# Designing a minibinder against the bS6 ribosomal protein

The target is the small ribosomal subunit protein bS6 from Arcobacter, and the binder is a minibinder of 82 residues.

Target sequence: MSKIKHYETMFILKPTLTEEETVAQIDGIKAILEKNGAEIAAVENVGIRELAYEIEKCKRGYYYVIYFKGNPSGIAEIERNYRNNENVIRFIFIKYESKKEIVSWTKMSDEAAKKAAK

Starting binder sequence: GPEADRFADRLLDLFRRQQSIRSLDAREVARVRARIRELYEAARREGVRFTEEAPRLFARHVLRPGGPSDLREFIEALRRAQ

Backbone model:
Amino acid sequence: MSKIKHYETMFILKPTLTEEETVAQIDGIKAILEKNGAEIAAVENVGIRELAYEIEKCKRGYYYVIYFKGNPSGIAEIERNYRNNENVIRFIFIKYESKKEIVSWTKMSDEAAKKAAK
Amino acid sequence: GPEADRFADRLLDLFRRQQSIRSLDAREVARVRARIRELYEAARREGVRFTEEAPRLFARHVLRPGGPSDLREFIEALRRAQ
């Protein structure tokens, strides 16, 4: 469990948060990732989207994606923090392992970083 | 069909091992399973081969709700991965 893996995490925040509250939640989640050994490579600030199905009585949610590298051992604690955060109504992790998958991860993270730089 | 069910069950097992669906309750897991089955059948009708990237593409399409939902976009993503 000492090898670094490429990850994508997506979380959805309650749509009723103010813009300031949303930024605070995102910053807090980024800090939790870094505290658990994650190196954040890029993010996608997707914003409000209609959900494919209702989650926690919400039909919309604020989507945020983080591409990071980290040790698999840190994922459980990040997951625990997601679950204990009432403002997070959904989260996922996607692990990229094969050479082709890592190439795809790199392209997506580079595109996200480029889009964020404007 | 039975092949789609087997594929969906195997993919869900993979998602659980990768911690991709731990936040979902049983009802949401059932919806994800049903969606995987539908996408599998649609991909098979289109003659698409599944590469080693297929599990990731399914995950992005079914687990990131509210993203592009067009079946056509999903099929094109599978084809481009070949």
């Amino acid at each position: 469990m000492s090898k670094i893996k490429h990850y994508e995490t997506m979380f959805i925040l309650k749509p009723t948060l103010t813009e300031e509250e949303t930024v605070a939640q995102i910053d807090g989640i980024k800090a939790i990732l870094e505290k658990n050994g994650a190196e954040i490579a890029a993010v996608e600030n997707v914003g409000i989207r209609e959900l494919a199905y209702e989650i926690e009585k919400c039909k919309r949610g604020y989507y945020y994606v983080i591409y990071f590298k980290g040790n698999p051992s840190g994922i459980a604690e990040i997951e625990r923090n997601y679950r204990n955060n009432e403002n997070v109504i959904r989260f996922i992790f996607i692990k990229y392992e094969s050479k082709k998958e890592i190439v795809s991860w790199t392209k997506m993270s580079d595109e996200a970083a480029k889009k964020a730089a404007k | 069909g039975p092949e789609a069910d087997r594929f969906a069950d195997r993919l869900l097992d993979l998602f659980r091992r990768q911690q991709s669906i731990r936040s979902l309750d049983a009802r949401e897991v059932a919806r994800v399973r049903a969606r995987i089955r539908e996408l599998y059948e649609a991909a098979r009708r289109e003659g698409v081969r599944f590469t080693e990237e297929a599990p990731r593409l399914f995950a992005r399409h079914v687990l990131r709700p509210g993203g592009p939902s067009d079946l056509r976009e999903f099929i094109e993503a599978l084809r481009r991965a070949q």

Every structure here, and every effect on binding, is computed from models and has not been tested in the laboratory.

## Two loops and the third helix

The first design carries S23D/E52Q/L63N. The modelled interface deteriorates, and the starting sequence remains the parent. On the binder, position 23 lies in the loop between helices 1 and 2, position 52 in the loop before helix 3, and position 63 near the end of helix 3. Neither the starting sequence nor this design settles into a confident pose, so there are no contacts to compare. The three substitutions trade a small polar residue for an acid, an acid for a neutral amide, and a greasy leucine for a polar asparagine, but the models cannot say which of these matters.

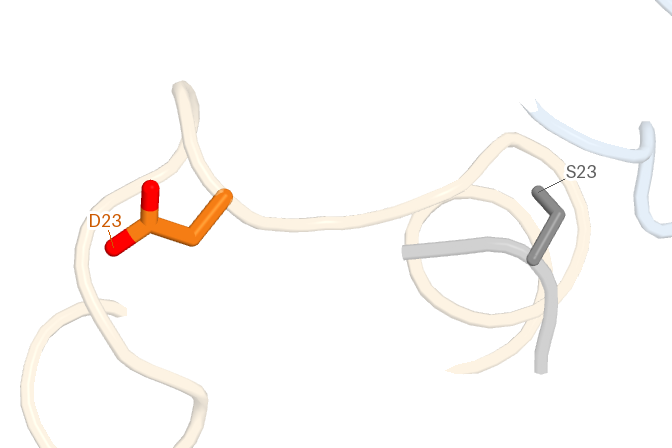
Close-up of S23D, with the old side chain in gray and the new one in orange; no target residue, which would be blue, is close enough to be drawn. In every panel, a dashed line is a polar contact in that particular model; the description keeps to bonds found in a majority of the models.

## The end of helix 1 and the start of helix 3

Next comes Q18R/E28D/R56P, spread over helices 1, 2 and 3. This design is predicted to bind more tightly and becomes the new parent sequence. It now has a confident pose. Binder R18 forms salt bridges with target E97 and E101, lies against K95 and E97, and hydrogen-bonds to the backbone of K95. D28 forms a salt bridge with target R90 and also meets Y53, while P56 rests on Y96 and E101. A likely contribution is charge: arginine at 18 can pair with two target acids, which neutral glutamine cannot. The three changes arrive together, so none can claim the gain alone.

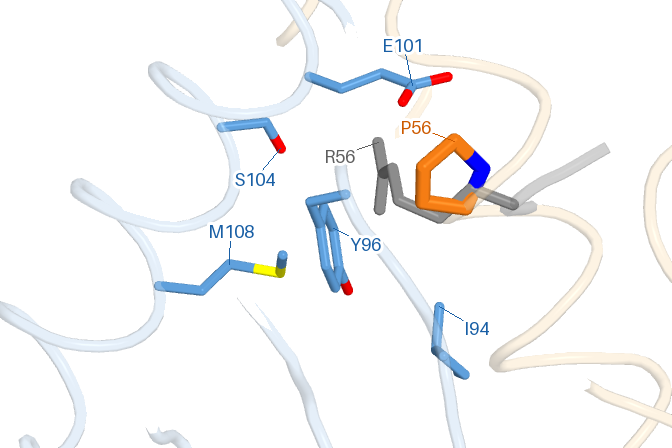
Close-up of R56P, with target residues I94, Y96, E101, S104 and M108.

The following design makes R18W/R22Y/E52W, placing three aromatic residues at the edge of the interface. The modelled interaction gets much weaker, and the parent sequence stays. In the parent, R18 holds E97 and E101, R22 in the loop after helix 1 forms a salt bridge with target E79, and E52 lies along K100. With the aromatic residues in place, the confident pose is gone. One plausible reason is that tryptophan and tyrosine carry no charge to replace the lost salt bridges at 18 and 22.

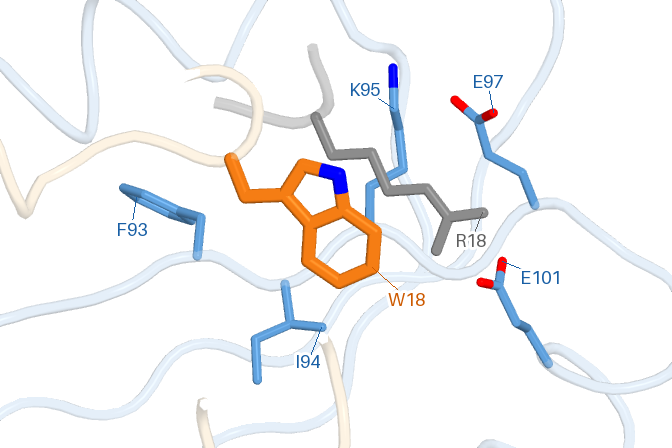
Close-up of R18W, with target residues F93, I94, K95, E97 and E101.

## The loops beside the target's strands

S23G/G66N changes two binder loops, one after helix 1 and one after helix 3. The modelled interface improves by a wide margin, and this design becomes the parent sequence. The contacts give a mixed account. S23 had a side-chain hydrogen bond to the backbone of target F91, whereas G23 only grazes E79, R83, F91 and I92. N66 now lies against A52, where G66 had little contact. Nearby, S20 pairs backbone to backbone with K95 and R22 reaches I75, though R18 loses some of its hold on K95 and E97. Glycine's flexibility may help the first loop settle along the strand, but the two substitutions are not separated.

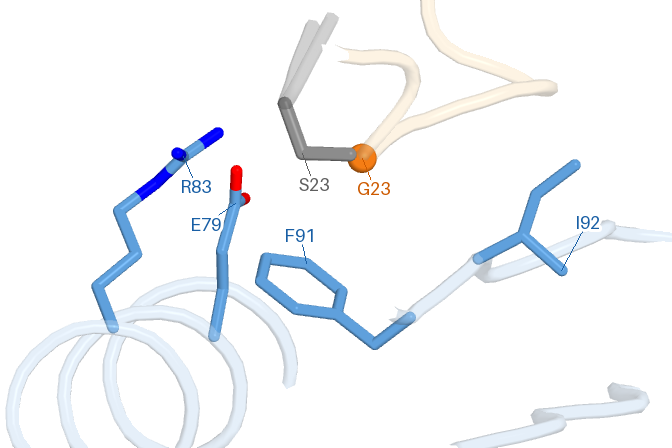
Close-up of S23G, with target residues E79, R83, F91 and I92.

The next design, E52D/E53Q, alters two neighboring acids in the loop before helix 3. It is predicted to bind more weakly, so the parent sequence is kept. E52 had hydrogen-bonded to target S98 and covered K100; D52 only skims K100 and E101. Q53 does find partners, with side-chain hydrogen bonds to the backbone of K100 and to S104, but it gives up the contact with E101. Aspartate is shorter than glutamate, which may be why S98 falls out of reach. Two new salt bridges elsewhere, from R27 to E56 and from R60 to E44, do not make up the difference.

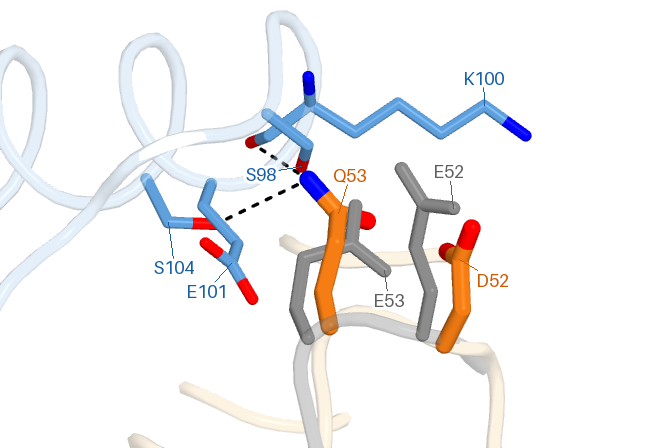
Close-up of E52D and E53Q, with target residues S98, K100, E101 and S104.

Q19G/I21L/L57I touches the loop after helix 1 twice and helix 3 once. The modelled interaction gets much stronger, and the design is carried forward as the parent sequence. The substituted residues themselves explain little of this: G19 just brushes F93, L21 loses I21's contact with I92, and I57 loses L57's contact with M108. What changes is the pose as a whole. It shifts, and R18 regains its hydrogen bond to the backbone of K95 and its packing against K95 and E97, while S20 and R22 give up backbone pairings with K95 and F93. The gain may come from the better-seated arginine, but the contacts do not show which substitution brings it about.

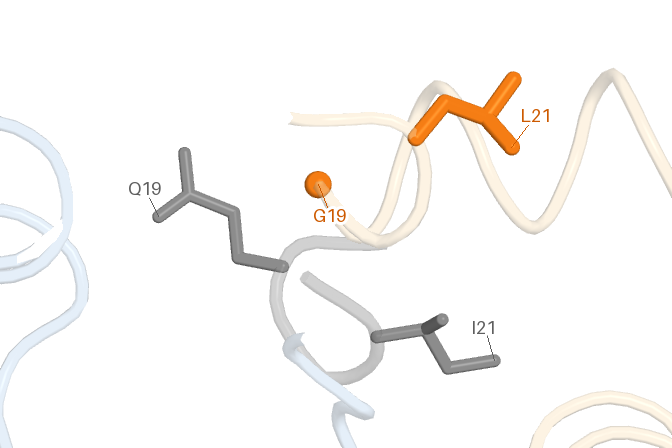
Close-up of Q19G and I21L, with the old binder laid onto the new pose; no target residue is close enough to be drawn.

## The end of helix 3 and the turn after it

L63Y/P65V tests the end of helix 3 and the turn that follows. The modelled interface deteriorates sharply, and the parent sequence stands. Binder Y63 actually touches more of the target than L63 did, meeting M10, Y53, R90 and I92 where leucine met only I92. The losses are at 65. P65 lies among I12, Y53, I55 and Y63 of the target and makes backbone hydrogen bonds to A52 and Y63; V65 merely grazes A52. The pose shifts, and N66 loses its hydrogen bond to target Y63. The larger tyrosine may push the turn out of place, though valine at 65 could equally be at fault.

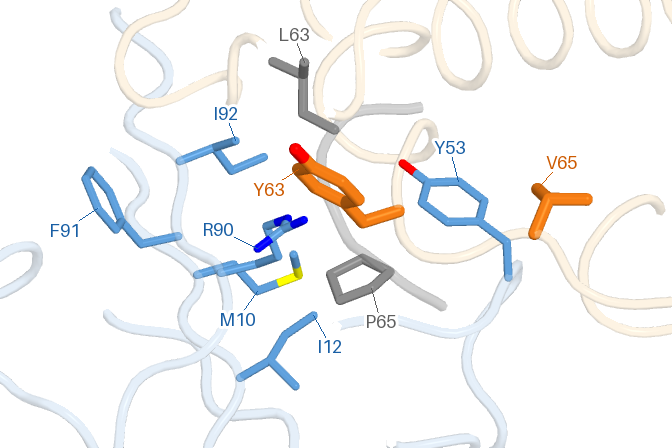
Close-up of L63Y and P65V, with the old binder laid onto the new pose and target residues M10, I12, Y53, R90, F91 and I92.

R18Y/P65A pairs helix 1 with the same turn. This design is predicted to bind far more weakly, leaving the parent sequence unchanged. Y18 has no steady contact with the target, so both salt bridges to E97 and E101 disappear. A65 rests on E50 and loses proline's whole set of contacts, and the hydrogen bonds from E52 to S98 and from N66 to Y63 go too. Tyrosine is neutral, which plausibly accounts for the loss at 18, but both sites are damaged and their costs cannot be divided.

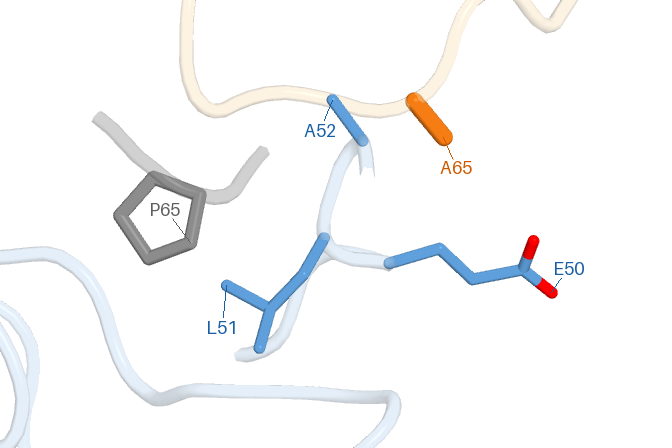
Close-up of P65A, with the old binder laid onto the new pose and target residues E50, L51 and A52.

## Helix 2 and the loop that leads into it

L24K/D28S/E53D changes the loop before helix 2, helix 2 itself and the loop before helix 3. The modelled interaction becomes much weaker, and the parent sequence remains. In the parent, L24 lies on target R90, D28 forms a salt bridge with the same arginine, and E53 covers K100 and E101. No confident pose survives the changes. Serine has no charge to offer R90, so the loss of that salt bridge may contribute.

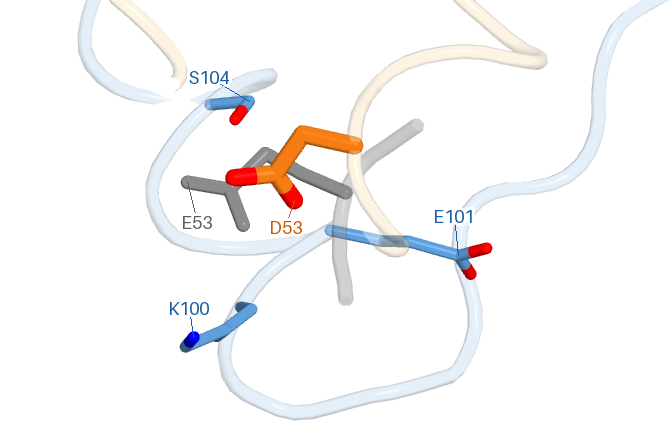
Close-up of E53D, with target residues K100, E101 and S104.

With R18T/D28Y/R31V, one residue changes in helix 1 and two in helix 2. The modelled interface again suffers a large loss, and the parent sequence is retained. R18 and D28 supply salt bridges to E97, E101 and R90, and R31 lies against target Y53. The variant has no confident pose. Threonine, tyrosine and valine are all uncharged, so the design gives up its charge pairing at both 18 and 28, a reasonable but unproven explanation.

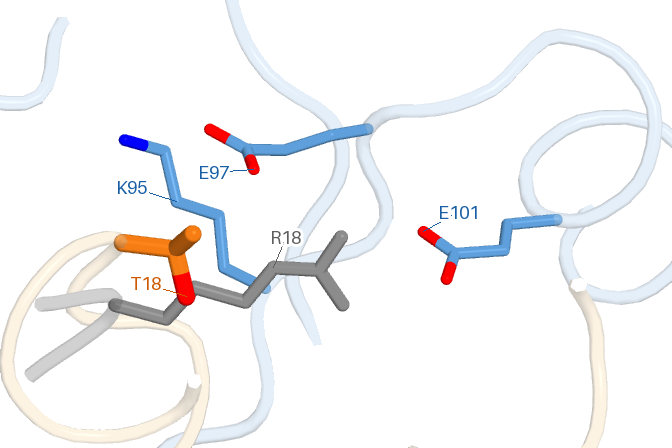
Close-up of R18T, with the variant laid onto the earlier design's pose and target residues K95, E97 and E101.

## Across the interface, from loop to loop

S20W/P56Y/N66M puts larger side chains at three separate sites. The design is predicted to bind much more weakly, and the parent sequence holds. Some new contacts do form: W20 covers I94 and hydrogen-bonds to the backbone of K95, and Y56 hydrogen-bonds to E101. Yet S20's hydrogen bond to the backbone of F93 is gone, Y56 no longer meets Y96, and R18 loses its packing on K95 and E97. M66 only brushes E50, A52 and Y63. Methionine cannot readily replace asparagine's hydrogen bond to target Y63, which is one probable cost among several.

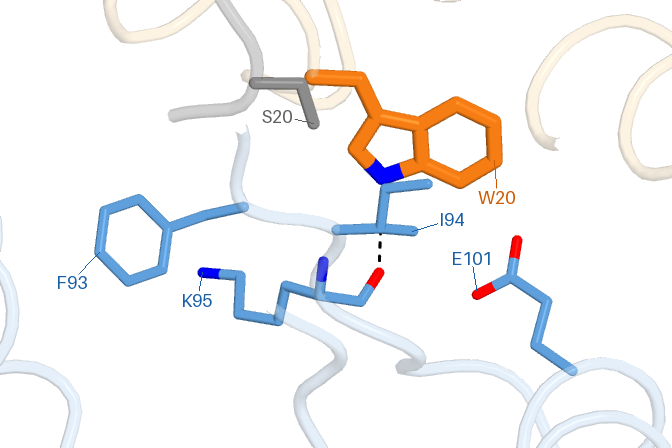
Close-up of S20W, with target residues F93, I94, K95 and E101.

R18I/R22N/P56N replaces two arginines and a proline. The modelled interface deteriorates severely, so the parent sequence continues. R22 sits in the loop after helix 1, where it forms a salt bridge with E79 and packs against I75, E79 and F93. P56 touches Y96 and E101. None of these contacts can be read from the variant, which lacks a confident pose. Isoleucine and asparagine are neutral, so the likely harm is the loss of positive charge opposite the target's acids.

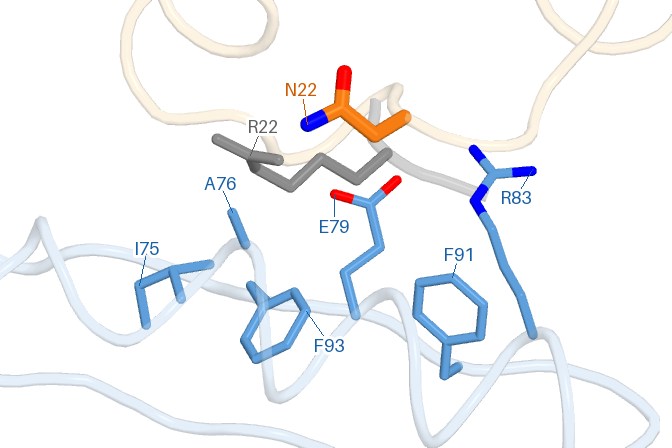
Close-up of R22N, with the variant laid onto the earlier design's pose and target residues I75, A76, E79, R83, F91 and F93.

R22K/L24S/E53K works on both loops at once. The modelled interaction is greatly weakened, and the parent sequence is kept. The confident pose vanishes, and with it L24's contact with R90 and E53's with K100 and E101. Lysine at 53 would bring a positive charge close to positively charged K100, a probable source of repulsion. The other two substitutions may matter as well.

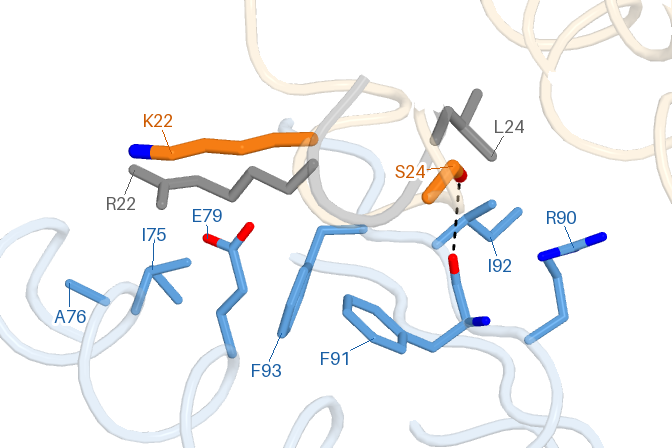
Close-up of R22K and L24S, with target residues I75, A76, E79, R90, F91, I92 and F93.

R22K/L63A is a gentler pair on paper, since the charge at 22 is preserved and 63 stays nonpolar. Even so, the design is predicted to bind far more weakly, and the parent sequence remains. K22 still forms the salt bridge with E79 but no longer packs on I75 or F93. A63 still touches I92, and L21 joins it there, while R64 loses M10 and the backbone of P65 loses its hydrogen bond to target Y63. Keeping the charge at 22 is evidently not enough to rescue this pair; the smaller alanine may also leave helix 3 less firmly seated.

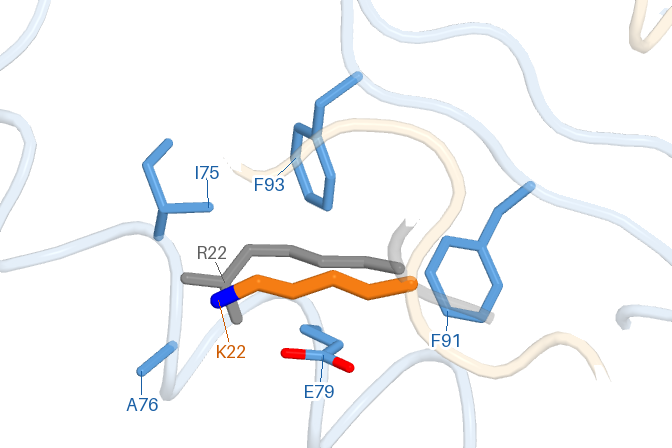
Close-up of R22K, with target residues I75, A76, E79, F91 and F93.

R31Y/E52K/P55R changes helix 2, the loop before helix 3 and the beginning of helix 3. The modelled interface becomes much worse, and the parent sequence stays in place. Y31 keeps Y53 and adds A52, so position 31 shows no obvious loss. K52, however, gives up S98 and K100 and only grazes E101, and R55 has no steady contact. The pose shifts: R22 leaves I75 and F93, and L24 leaves R90, although D25 gains a salt bridge with R90. Lysine at 52 probably sits poorly near K100, since both are positively charged.

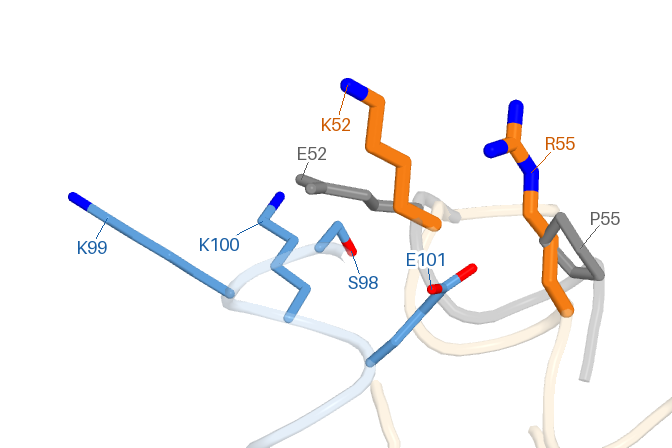
Close-up of E52K and P55R, with target residues S98, K99, K100 and E101.

L24E/D28Q rearranges the chemistry facing R90. The modelled interaction weakens greatly, and the parent sequence is unchanged. E24 brings an acid near R90 while Q28 takes one away, yet no confident pose remains. Moving the negative charge evidently does not substitute for the original arrangement, perhaps because leucine's nonpolar contact is lost. The models do not separate the two effects.

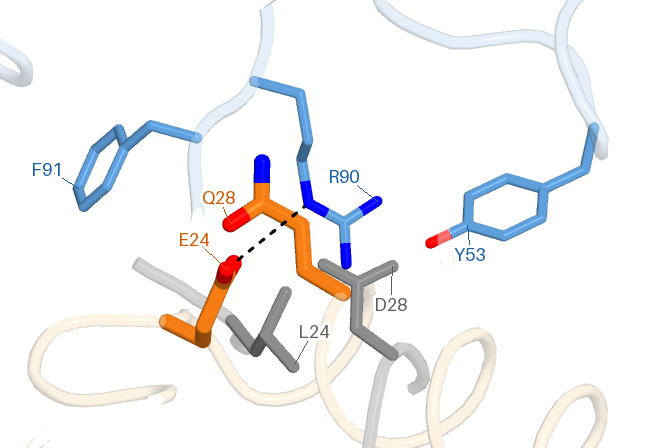
Close-up of L24E and D28Q, with target residues Y53, R90 and F91.

## The final complex

The best design is therefore the one reached with Q19G/I21L/L57I. Relative to the start, it carries Q18R, Q19G, I21L, S23G, E28D, R56P, L57I and N66 in place of G66, and it is predicted to bind far more tightly.

Final binder sequence: GPEADRFADRLLDLFRRRGSLRGLDARDVARVRARIRELYEAARREGVRFTEEAPPIFARHVLRPNGPSDLREFIEALRRAQ

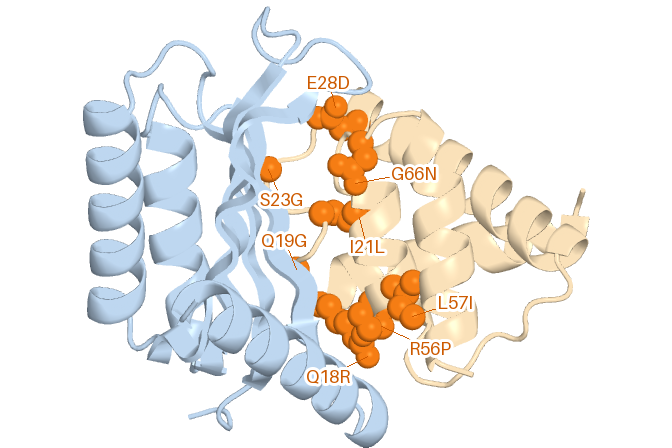
The whole final complex, with the target in pale blue, the binder in pale orange and the side chains that differ from the start shown as orange spheres.

## What this target wants from a binder

The predictions favor matching the target's charges around a nonpolar center. At 18, they favor arginine facing E97 and E101; tryptophan, tyrosine, threonine and isoleucine all appear in much weaker designs. At 22, arginine suits E79, I75 and F93 together, and lysine's charge alone does not rescue the designs that carry it. Near R90, the favored pair is leucine at 24 and aspartate at 28.

Glutamates at 52 and 53 suit the stretch from S98 to E101, with its lysine at 100. Lysine looks like a poor choice at either position, and shortening or neutralizing these acids also coincides with losses.

On the other side, leucine at 63 meets I92, proline at 65 fills the pocket formed by I12, Y53, I55 and Y63, and asparagine at 66 reaches Y63. Valine or alanine at 65 costs most of those contacts. R60 and R64 form salt bridges with E8 and were never varied, so keeping them is sensible but untested even in the models. Serine at 20 and proline at 56 also look worth keeping, as does glycine at 23, though its own contacts are slight.

What to avoid is uncharged residues at 18 and 28, polar ones at 24, and bulk added for its own sake: extra contacts at 20 or 63 did not prevent a weaker prediction. All of this keeps one doubt. Every design changed at least two residues, so these are preferences drawn from combinations, not measured effects of single substitutions.